# Mutations in a minibinder against NusB

The target was the transcription antitermination protein NusB from Gammaproteobacteria.

Target sequence: MKGQRHKARKVAVQALYQWDMTGQGANEILSSIPSPEKLGEAEQEYIDAIVSEIPRRVDEIDSQFKPHIVRAVGSLDPVEKAILRIATWELMFRPEIPWRVVIDEAIELSKTFGSDQSYRFINGVLDKVAHETRKAETAQA

Starting binder sequence: DDDAPYYTDREKRKFYDHMERYRERVERRARERGNDDPEAIERKVDRYTEYFMEGFRAIGRKRRERAEQ

Here is the predicted structure of the unmutated complex.
């Protein structure tokens, strides 16, 4: 279903930002982060998956997009880094989400958090990641 | 900041460094557009800062609650 995970991704950006800044474990982040809107069960399950899996696999995830950035990962804006991590995780581990949807949602997140120029960077990096992680889906015979 | 004792100097420095870099980016883009309204810049930076600060405060409140058990 298109777009039903967008709210979950927004909350996940805040959660991954806080994990990056504080090092707090997944349960503590999820119990603490503000949620001004009530979230449905499916949205909550998706956030739970993101916050439990991405920190455990962060080196693997970062390694997938790192070759496609000019700067070191540590010099990235922390919000852009969170967006890249969510989208890269989806490309690697959520094949039920079409690769163009993953990229479109990441662009929407970058616009939500206030940078028109950020989306060009996000798009360029994730296009390359998608062609590596989704070869069958992105291939043209 | 009522929760300040419950986050470290390192965490505070990382947060303020991020907000300062965000501000510099917003100011740079405003100059590039030729629309350098200081009040609009300040509102944008304040809104962004508050969004991430509230998440940071929520973690601090949880830490305080656990310390007081």
């Amino acid at each position: 279903m298109k777009g039903q995970r967008h709210k979950a991704r927004k909350v996940a950006v805040q959660a991954l930002y806080q994990w990056d800044m504080t090092g707090q474990g997944a349960n503590e982040i999820l119990s603490s982060i503000p949620s001004p809107e009530k979230l449905g069960e499916a949205e909550q399950e998706y956030i739970d998956a993101i916050v439990s899996e991405i920190p455990r696999r962060v080196d693997e995830i970062d390694s997938q997009f790192k070759p496609h950035i000019v700067r070191a990962v540590g010099s990235l804006d922390p919000v852009e880094k969170a967006i890249l991590r969510i989208a890269t995780w989806e490309l690697m581990f959520r094949p039920e989400i079409p690769w163009r949807v993953v990229i479109d949602e990441a662009i929407e997140l970058s616009k939500t958090f206030g940078s028109d120029q950020s989306y060009r960077f996000i798009n360029g990096v994730l296009d390359k990641v998608a062609h590596e992680t989704r070869k069958a889906e992105t291939a043209q015979a | 900041d009522d929760d300040a004792p419950y986050y470290t100097d390192r965490e505070k420095r990382k947060f303020y460094d991020h907000m300062e870099r965000y501000r510099e980016r917003v100011e740079r883009r405003a100059r590039e557009r030729g629309n350098d309204d200081p009040e609009a810049i300040e509102r944008k930076v304040d809104r962004y800062t508050e969004y991430f600060m509230e998440g940071f405060r929520a973690i601090g409140r949880k830490r305080r609650e656990r310390a007081e058990q």

All structures and changes in binding were computational predictions, unconfirmed by measurement.

## K to Q at position 12, Y to V at 48, A to G at 58

In the starting binder, K12 had no steady contact, Y48 grazed target D77, V79 and F113, and A58 rested on target S32. Their replacement was predicted to destabilize binding. V48 packed against target F113, but G58 barely reached S32, so losing the alanine methyl may have contributed.

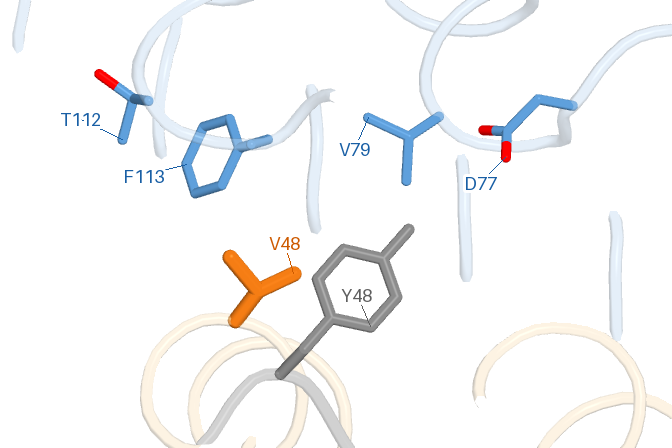
Y to V at position 48, with the old side chain gray, the new orange, and target D77, V79, T112 and F113 blue. In every panel, a dashed line is a polar contact in that particular model; the description keeps to bonds found in a majority of the models.

## P to A at position 5, K to R at 14, R to A at 66

Binder K14 hydrogen-bonded to the backbone of target D20 and M21, R66 brushed target E28, and P5 had no steady partner. The mutations loosened the predicted grip. R14 gained a salt bridge to target D20 but lost the M21 hydrogen bond and approached target K81, whose like charge may have repelled it.

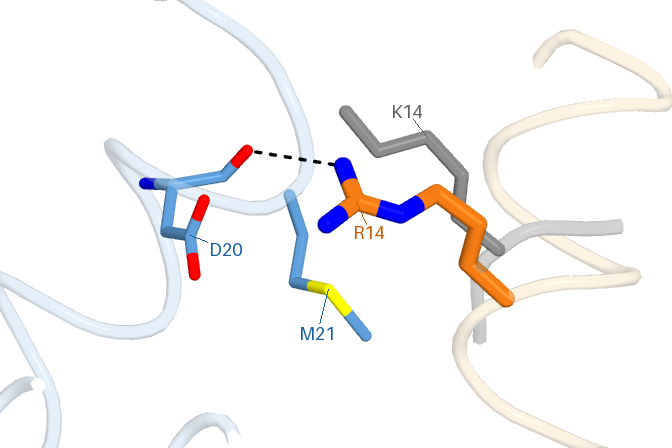
K to R at position 14, beside target D20 and M21.

## Y to S at position 22, R to L at 63

Binder Y22 lightly touched target F113 and G114, as R63 did target T22 and Q24. Predicted binding worsened greatly. L63 lay against target Q24, while S22 made no steady contact. These modest changes did not explain so large a loss.

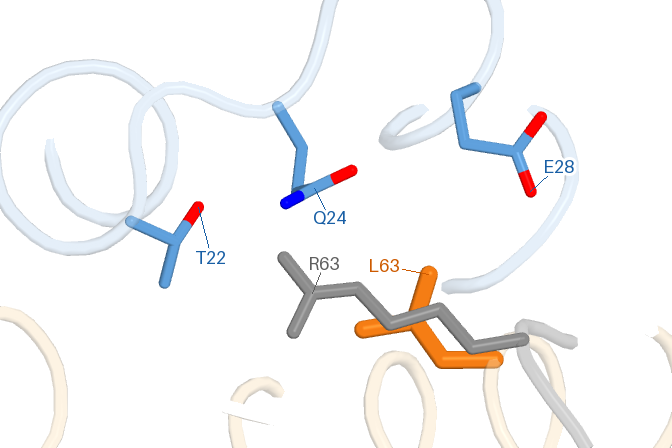
R to L at position 63, with target T22, Q24 and E28.

## E to D at position 11, R to F at 29, G to V at 55

Binder E11 leaned on target T22, R29 hydrogen-bonded to target S115, and G55 skimmed target Q14, Q18 and P34. For this mutant, modelled binding deteriorated sharply. D11 and F29 gave up the T22 and S115 contacts, and V55 pressed against target Q14, Y17 and Q18. Its branched side chain may have displaced the helix, since binder F52 lost its backbone hydrogen bond to Q18.

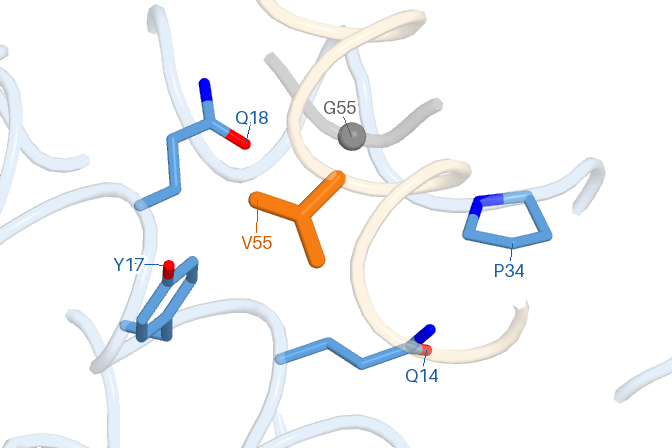
G to V at position 55, with target Q14, Y17, Q18 and P34.

## K to I at position 14, H to N at 18, F to L at 52

Binder K14 engaged target D20 and M21, H18 hydrogen-bonded to target Y17 and D77, and F52 nestled among target Q14, Y17, V79 and F113. The computed verdict was strongly destabilizing for binding. The mutant could not be placed reliably, perhaps because several anchors changed together.

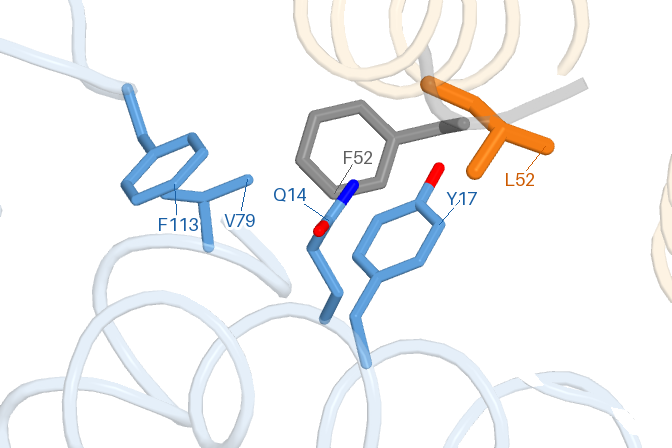
F to L at position 52, with target Q14, Y17, V79 and F113.

## R to I at position 21, Y to W at 51

Binder R21 grazed target P78, while Y51 lay against target Q14 and F113. The modelled grip was greatly loosened. No dependable binding arrangement emerged, so crowding by the larger tryptophan remained conjecture.

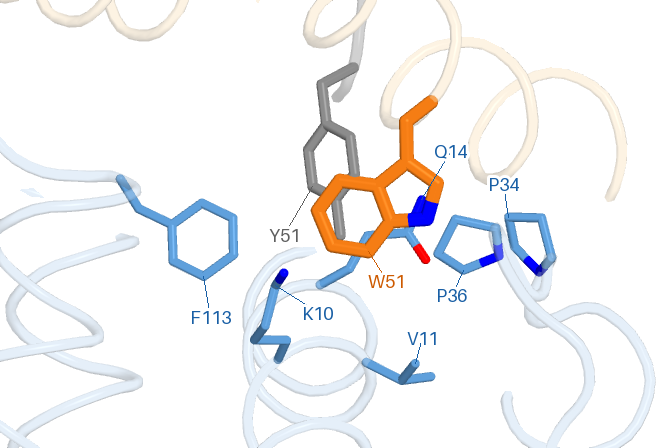
Y to W at position 51, with target K10, Q14 and F113.

## Y to L at position 51, I to L at 59

Leucines replaced binder Y51, which contacted target Q14 and F113, and I59, which met target Q18. Predicted binding worsened. L51 lost its packing against Q14, and L59 shifted to target T22 and Q24, suggesting a poorer fit along the helix carrying Q14 and Q18.

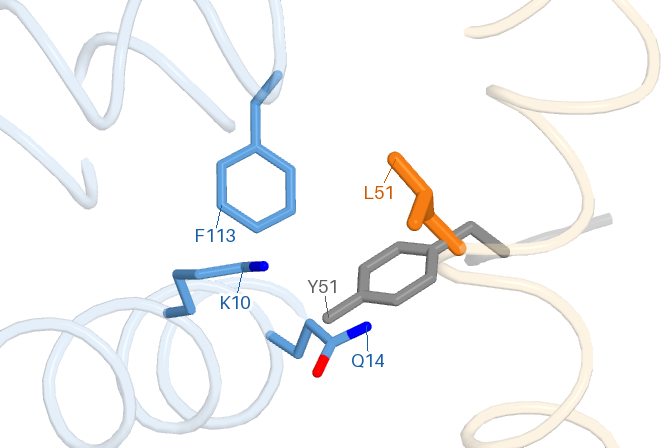
Y to L at position 51, with target K10, Q14 and F113.

## F to Q at position 56, A to E at 58

Binder F56 rested on target T22, and A58 on target S32. This mutant's binding was expected to deteriorate severely. Q56 and E58 only brushed target Q18 and S32, respectively, so the polar replacements probably surrendered packing without compensation.

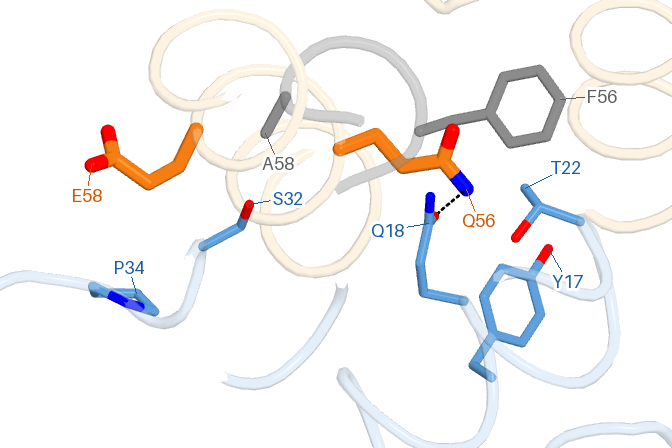
F to Q at position 56 and A to E at 58, with target Q18, T22 and S32.

## K to R at position 14, Y to F at 22, R to E at 29

Binder K14 held the backbone of target D20 and M21, Y22 skimmed target F113 and G114, and R29 hydrogen-bonded to target S115. The mutations were predicted to stabilize binding, and this mutant replaced the starting design as the running best.

R14 added a salt bridge to target D20, and F22 settled against target G114 and S115. E29 hydrogen-bonded to target S115 and the backbone of D116 and Q117. Carboxylates suit exposed backbone amides, which may have outweighed repulsion from D116, although no mutation was tested alone.

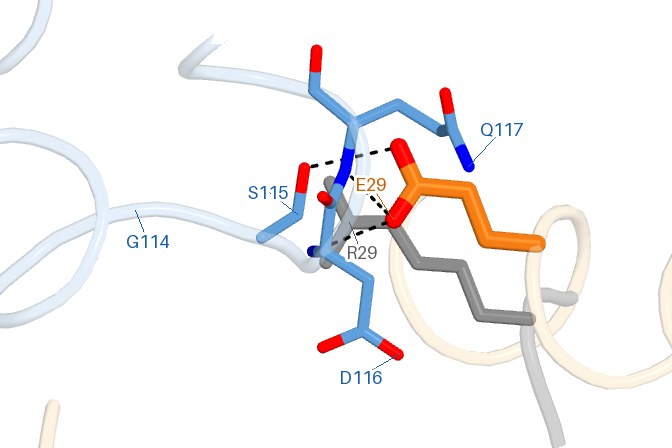
R to E at position 29, with target G114, S115, D116 and Q117.

## F to A at position 52, R to L at 66

In the new running best, F52 contacted target V13, Q14, Y17, V79 and F113, and R66 formed a salt bridge with target E28. The mutant's predicted grip was far looser. A52 retained only Y17 and the bridge vanished, probably leaving a hydrophobic hollow unfilled and a charge unpaired.

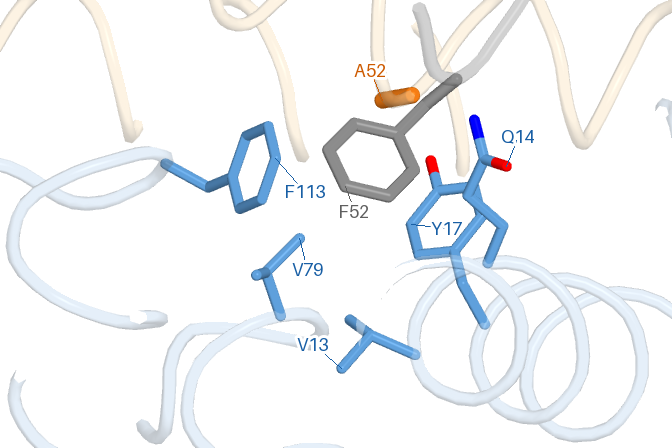
F to A at position 52, with target V13, Y17, V79 and F113.

## R to M at positions 10 and 33, F to Y at 52

Binder R10 grazed target M21, R33 paired with target D116, and F52 occupied the hollow. Computed binding worsened. M33 could not keep the salt bridge, and Y52 no longer packed against target V13 or F113, possibly because its hydroxyl suited the nonpolar surroundings poorly.

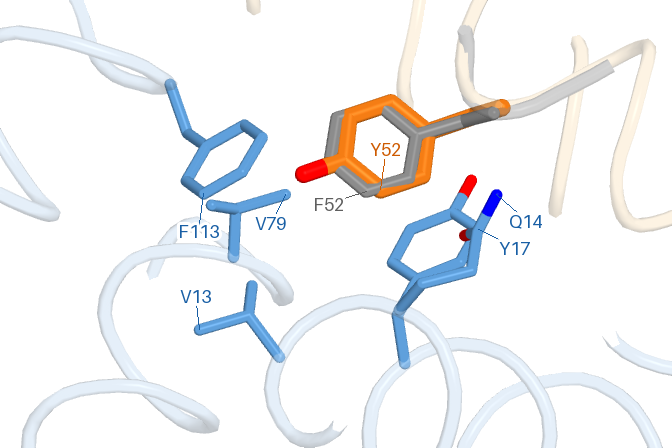
F to Y at position 52, with target V13, Y17, V79 and F113.

## R to Q at position 10, F to L at 22, F to M at 52

Binder R10 brushed target M21, F22 covered target G114 and S115, and F52 filled the hollow. For this mutant, predicted binding deteriorated greatly. Q10 and L22 had no steady partners, and M52 lost target V13 and Q14. Aliphatic chains apparently substituted poorly for flat rings.

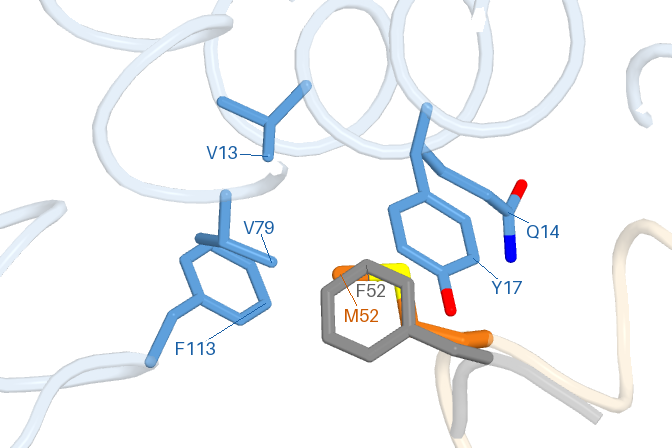
F to M at position 52, with target V13, Q14, Y17 and F113.

## Y to L at position 7, Y to V at 48

Binder Y7 lay in a loop without steady target contact, while Y48 rested on target V79 and F113. The computed verdict was stabilizing for binding, and both mutations joined the running best.

L7 remained unengaged, and V48 kept only F113. Binder R25 lost its salt bridge to target D77, but R25 and V26 gained contacts with target S115, and K44 reached the backbone of target K111. The smaller valine may have let the helices settle differently. It had also appeared in the first mutant, whose loss might therefore have reflected its other mutations or the earlier background.

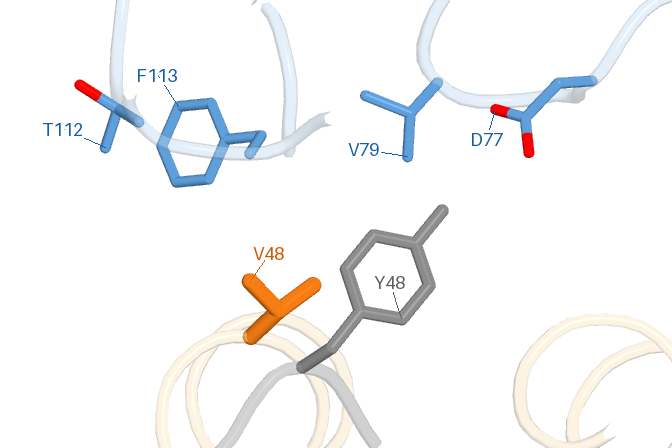
Y to V at position 48, with target D77, V79 and F113.

## T to S at position 49, F to L at 56, K to L at 62

Binder F56 now lay against target Y17 and M21, K62 met target S31 and S32, and T49 had no steady partner. The predicted grip stayed about as it was, and the mutations were not retained. L56 kept Y17 and L62 moved to target E28, suggesting an even exchange of packing.

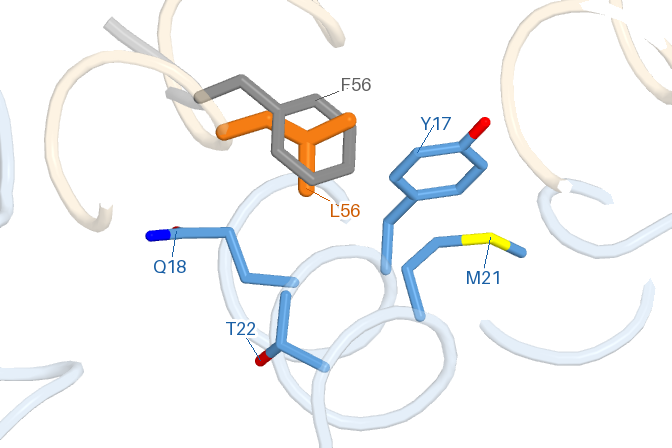
F to L at position 56, with target Y17 and M21.

## F to A at position 52, I to V at 59, R to K at 66

Binder F52 filled the hollow, I59 met target Q18, and R66 paired with target E28. Predicted binding worsened sharply. V59 kept Q18, but K66 scarcely reached E28 and A52 again retained only target Y17. The ring and the salt bridge were thus implicated together once more.

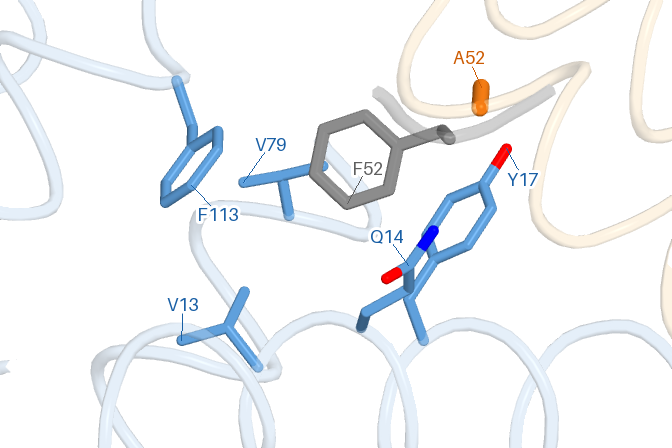
F to A at position 52, with target V13, Y17, V79 and F113.

## K to Q at position 12, A to K at 40, F to L at 56

Of these binder residues, only F56 steadily touched the target, at Y17 and M21. Binding was expected to persist essentially unchanged, and the running best stood. Q12 and K40 remained unengaged, while L56 packed against target Q18, apparently an adequate substitute.

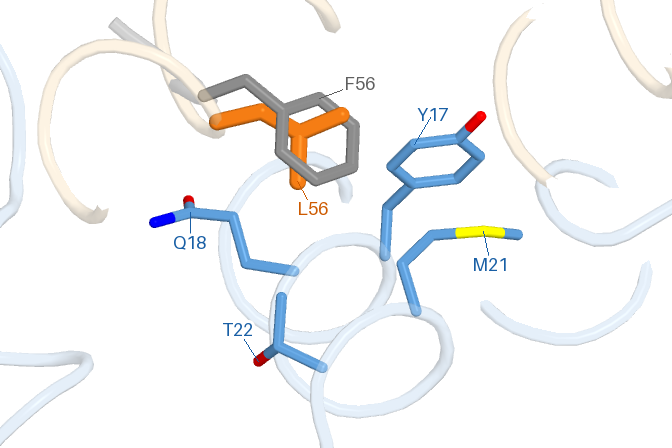
F to L at position 56, with target Y17, Q18 and M21.

## D to P at position 36, F to L at 56, K to L at 62

Binder D36 sat in a loop with no steady partner, F56 contacted target Y17 and M21, and K62 met target S31 and S32. The mutations were predicted to be neutral for binding and were not carried forward. L62 rested on target E28 and L56 made only glancing contacts, suggesting that position 56 did not require a ring.

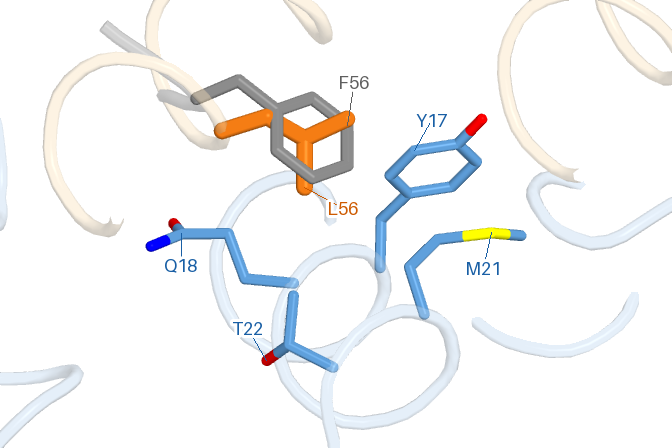
F to L at position 56, with target Y17, Q18, M21 and T22.

## E to L at position 54, G to Y at 55, I to T at 59

Binder E54 and G55 skimmed target Q14 and P34, and I59 leaned on target Q18. The modelled grip loosened. Y55 packed against all of these and hydrogen-bonded to Q18, but binder Y51 lost its bond to target K10, and F52 lost target V13. As with valine, bulk at position 55 may have unseated its neighbours.

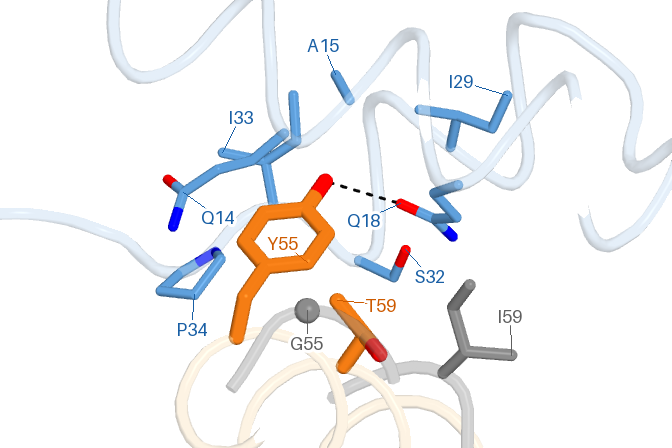
G to Y at position 55 and I to T at 59, with target Q14, Q18, S32 and P34.

## F to L at position 15, R to Q at 25, Y to H at 51

Binder F15 rested on target Y17, R25 engaged target E80 and S115, and Y51 hydrogen-bonded to the backbone of target K10 and V11. Predicted binding worsened. L15 kept Y17, but Q25 lost the E80 salt bridge and the shorter H51 lost those backbone bonds; either loss could have contributed.

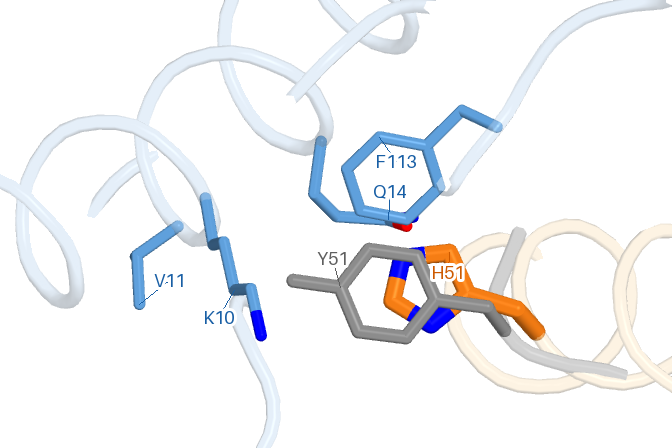
Y to H at position 51, with target K10, V11, Q14 and F113.

## The final design and what the predictions favored

The overall best design carried Y to L at position 7, K to R at 14, Y to F at 22, R to E at 29 and Y to V at 48. It was predicted to bind far better than the starting design, with a confidently modelled interface.

Final binder sequence: DDDAPYLTDREKRRFYDHMERFRERVEREARERGNDDPEAIERKVDRVTEYFMEGFRAIGRKRRERAEQ

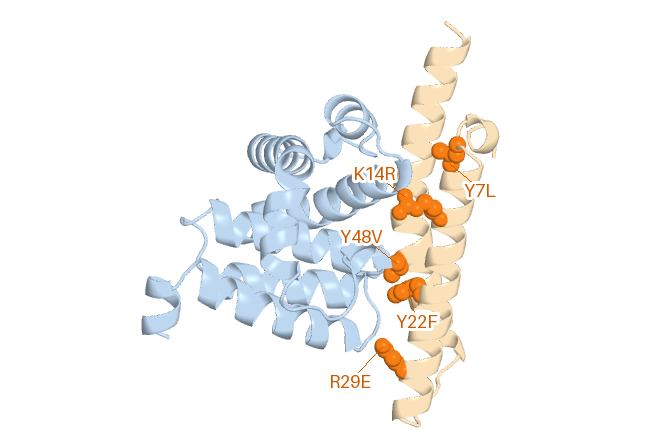
The final complex, with the target pale blue, the binder pale orange and side chains differing from the start as orange spheres.

Because mutations came in groups, preferences at single positions remained inferences. On the binder's second helix, the predictions favored phenylalanine at 52 in the hollow around target V13, Y17, V79 and F113, and tyrosine at 51 reaching the target backbone. Around these, they favored valine at 48, glycine at 55, alanine at 58, a hydrophobic phenylalanine or leucine at 56, and arginine at 66 facing target E28.

On the first helix, they favored a basic residue at 14 beside target D20 and histidine at 18 bonding to target Y17 and D77. Along the target's G114 to Q117 segment, they favored phenylalanine at 22 for packing, glutamate at 29 for backbone hydrogen bonds, and arginines at 25 and 33 for salt bridges to target E80 and D116. They disfavored replacing the binder's rings at 51 and 52, removing the ring at 22, adding bulk at 55, making 56 and 58 polar together, and giving up the salt bridges at 33 and 66.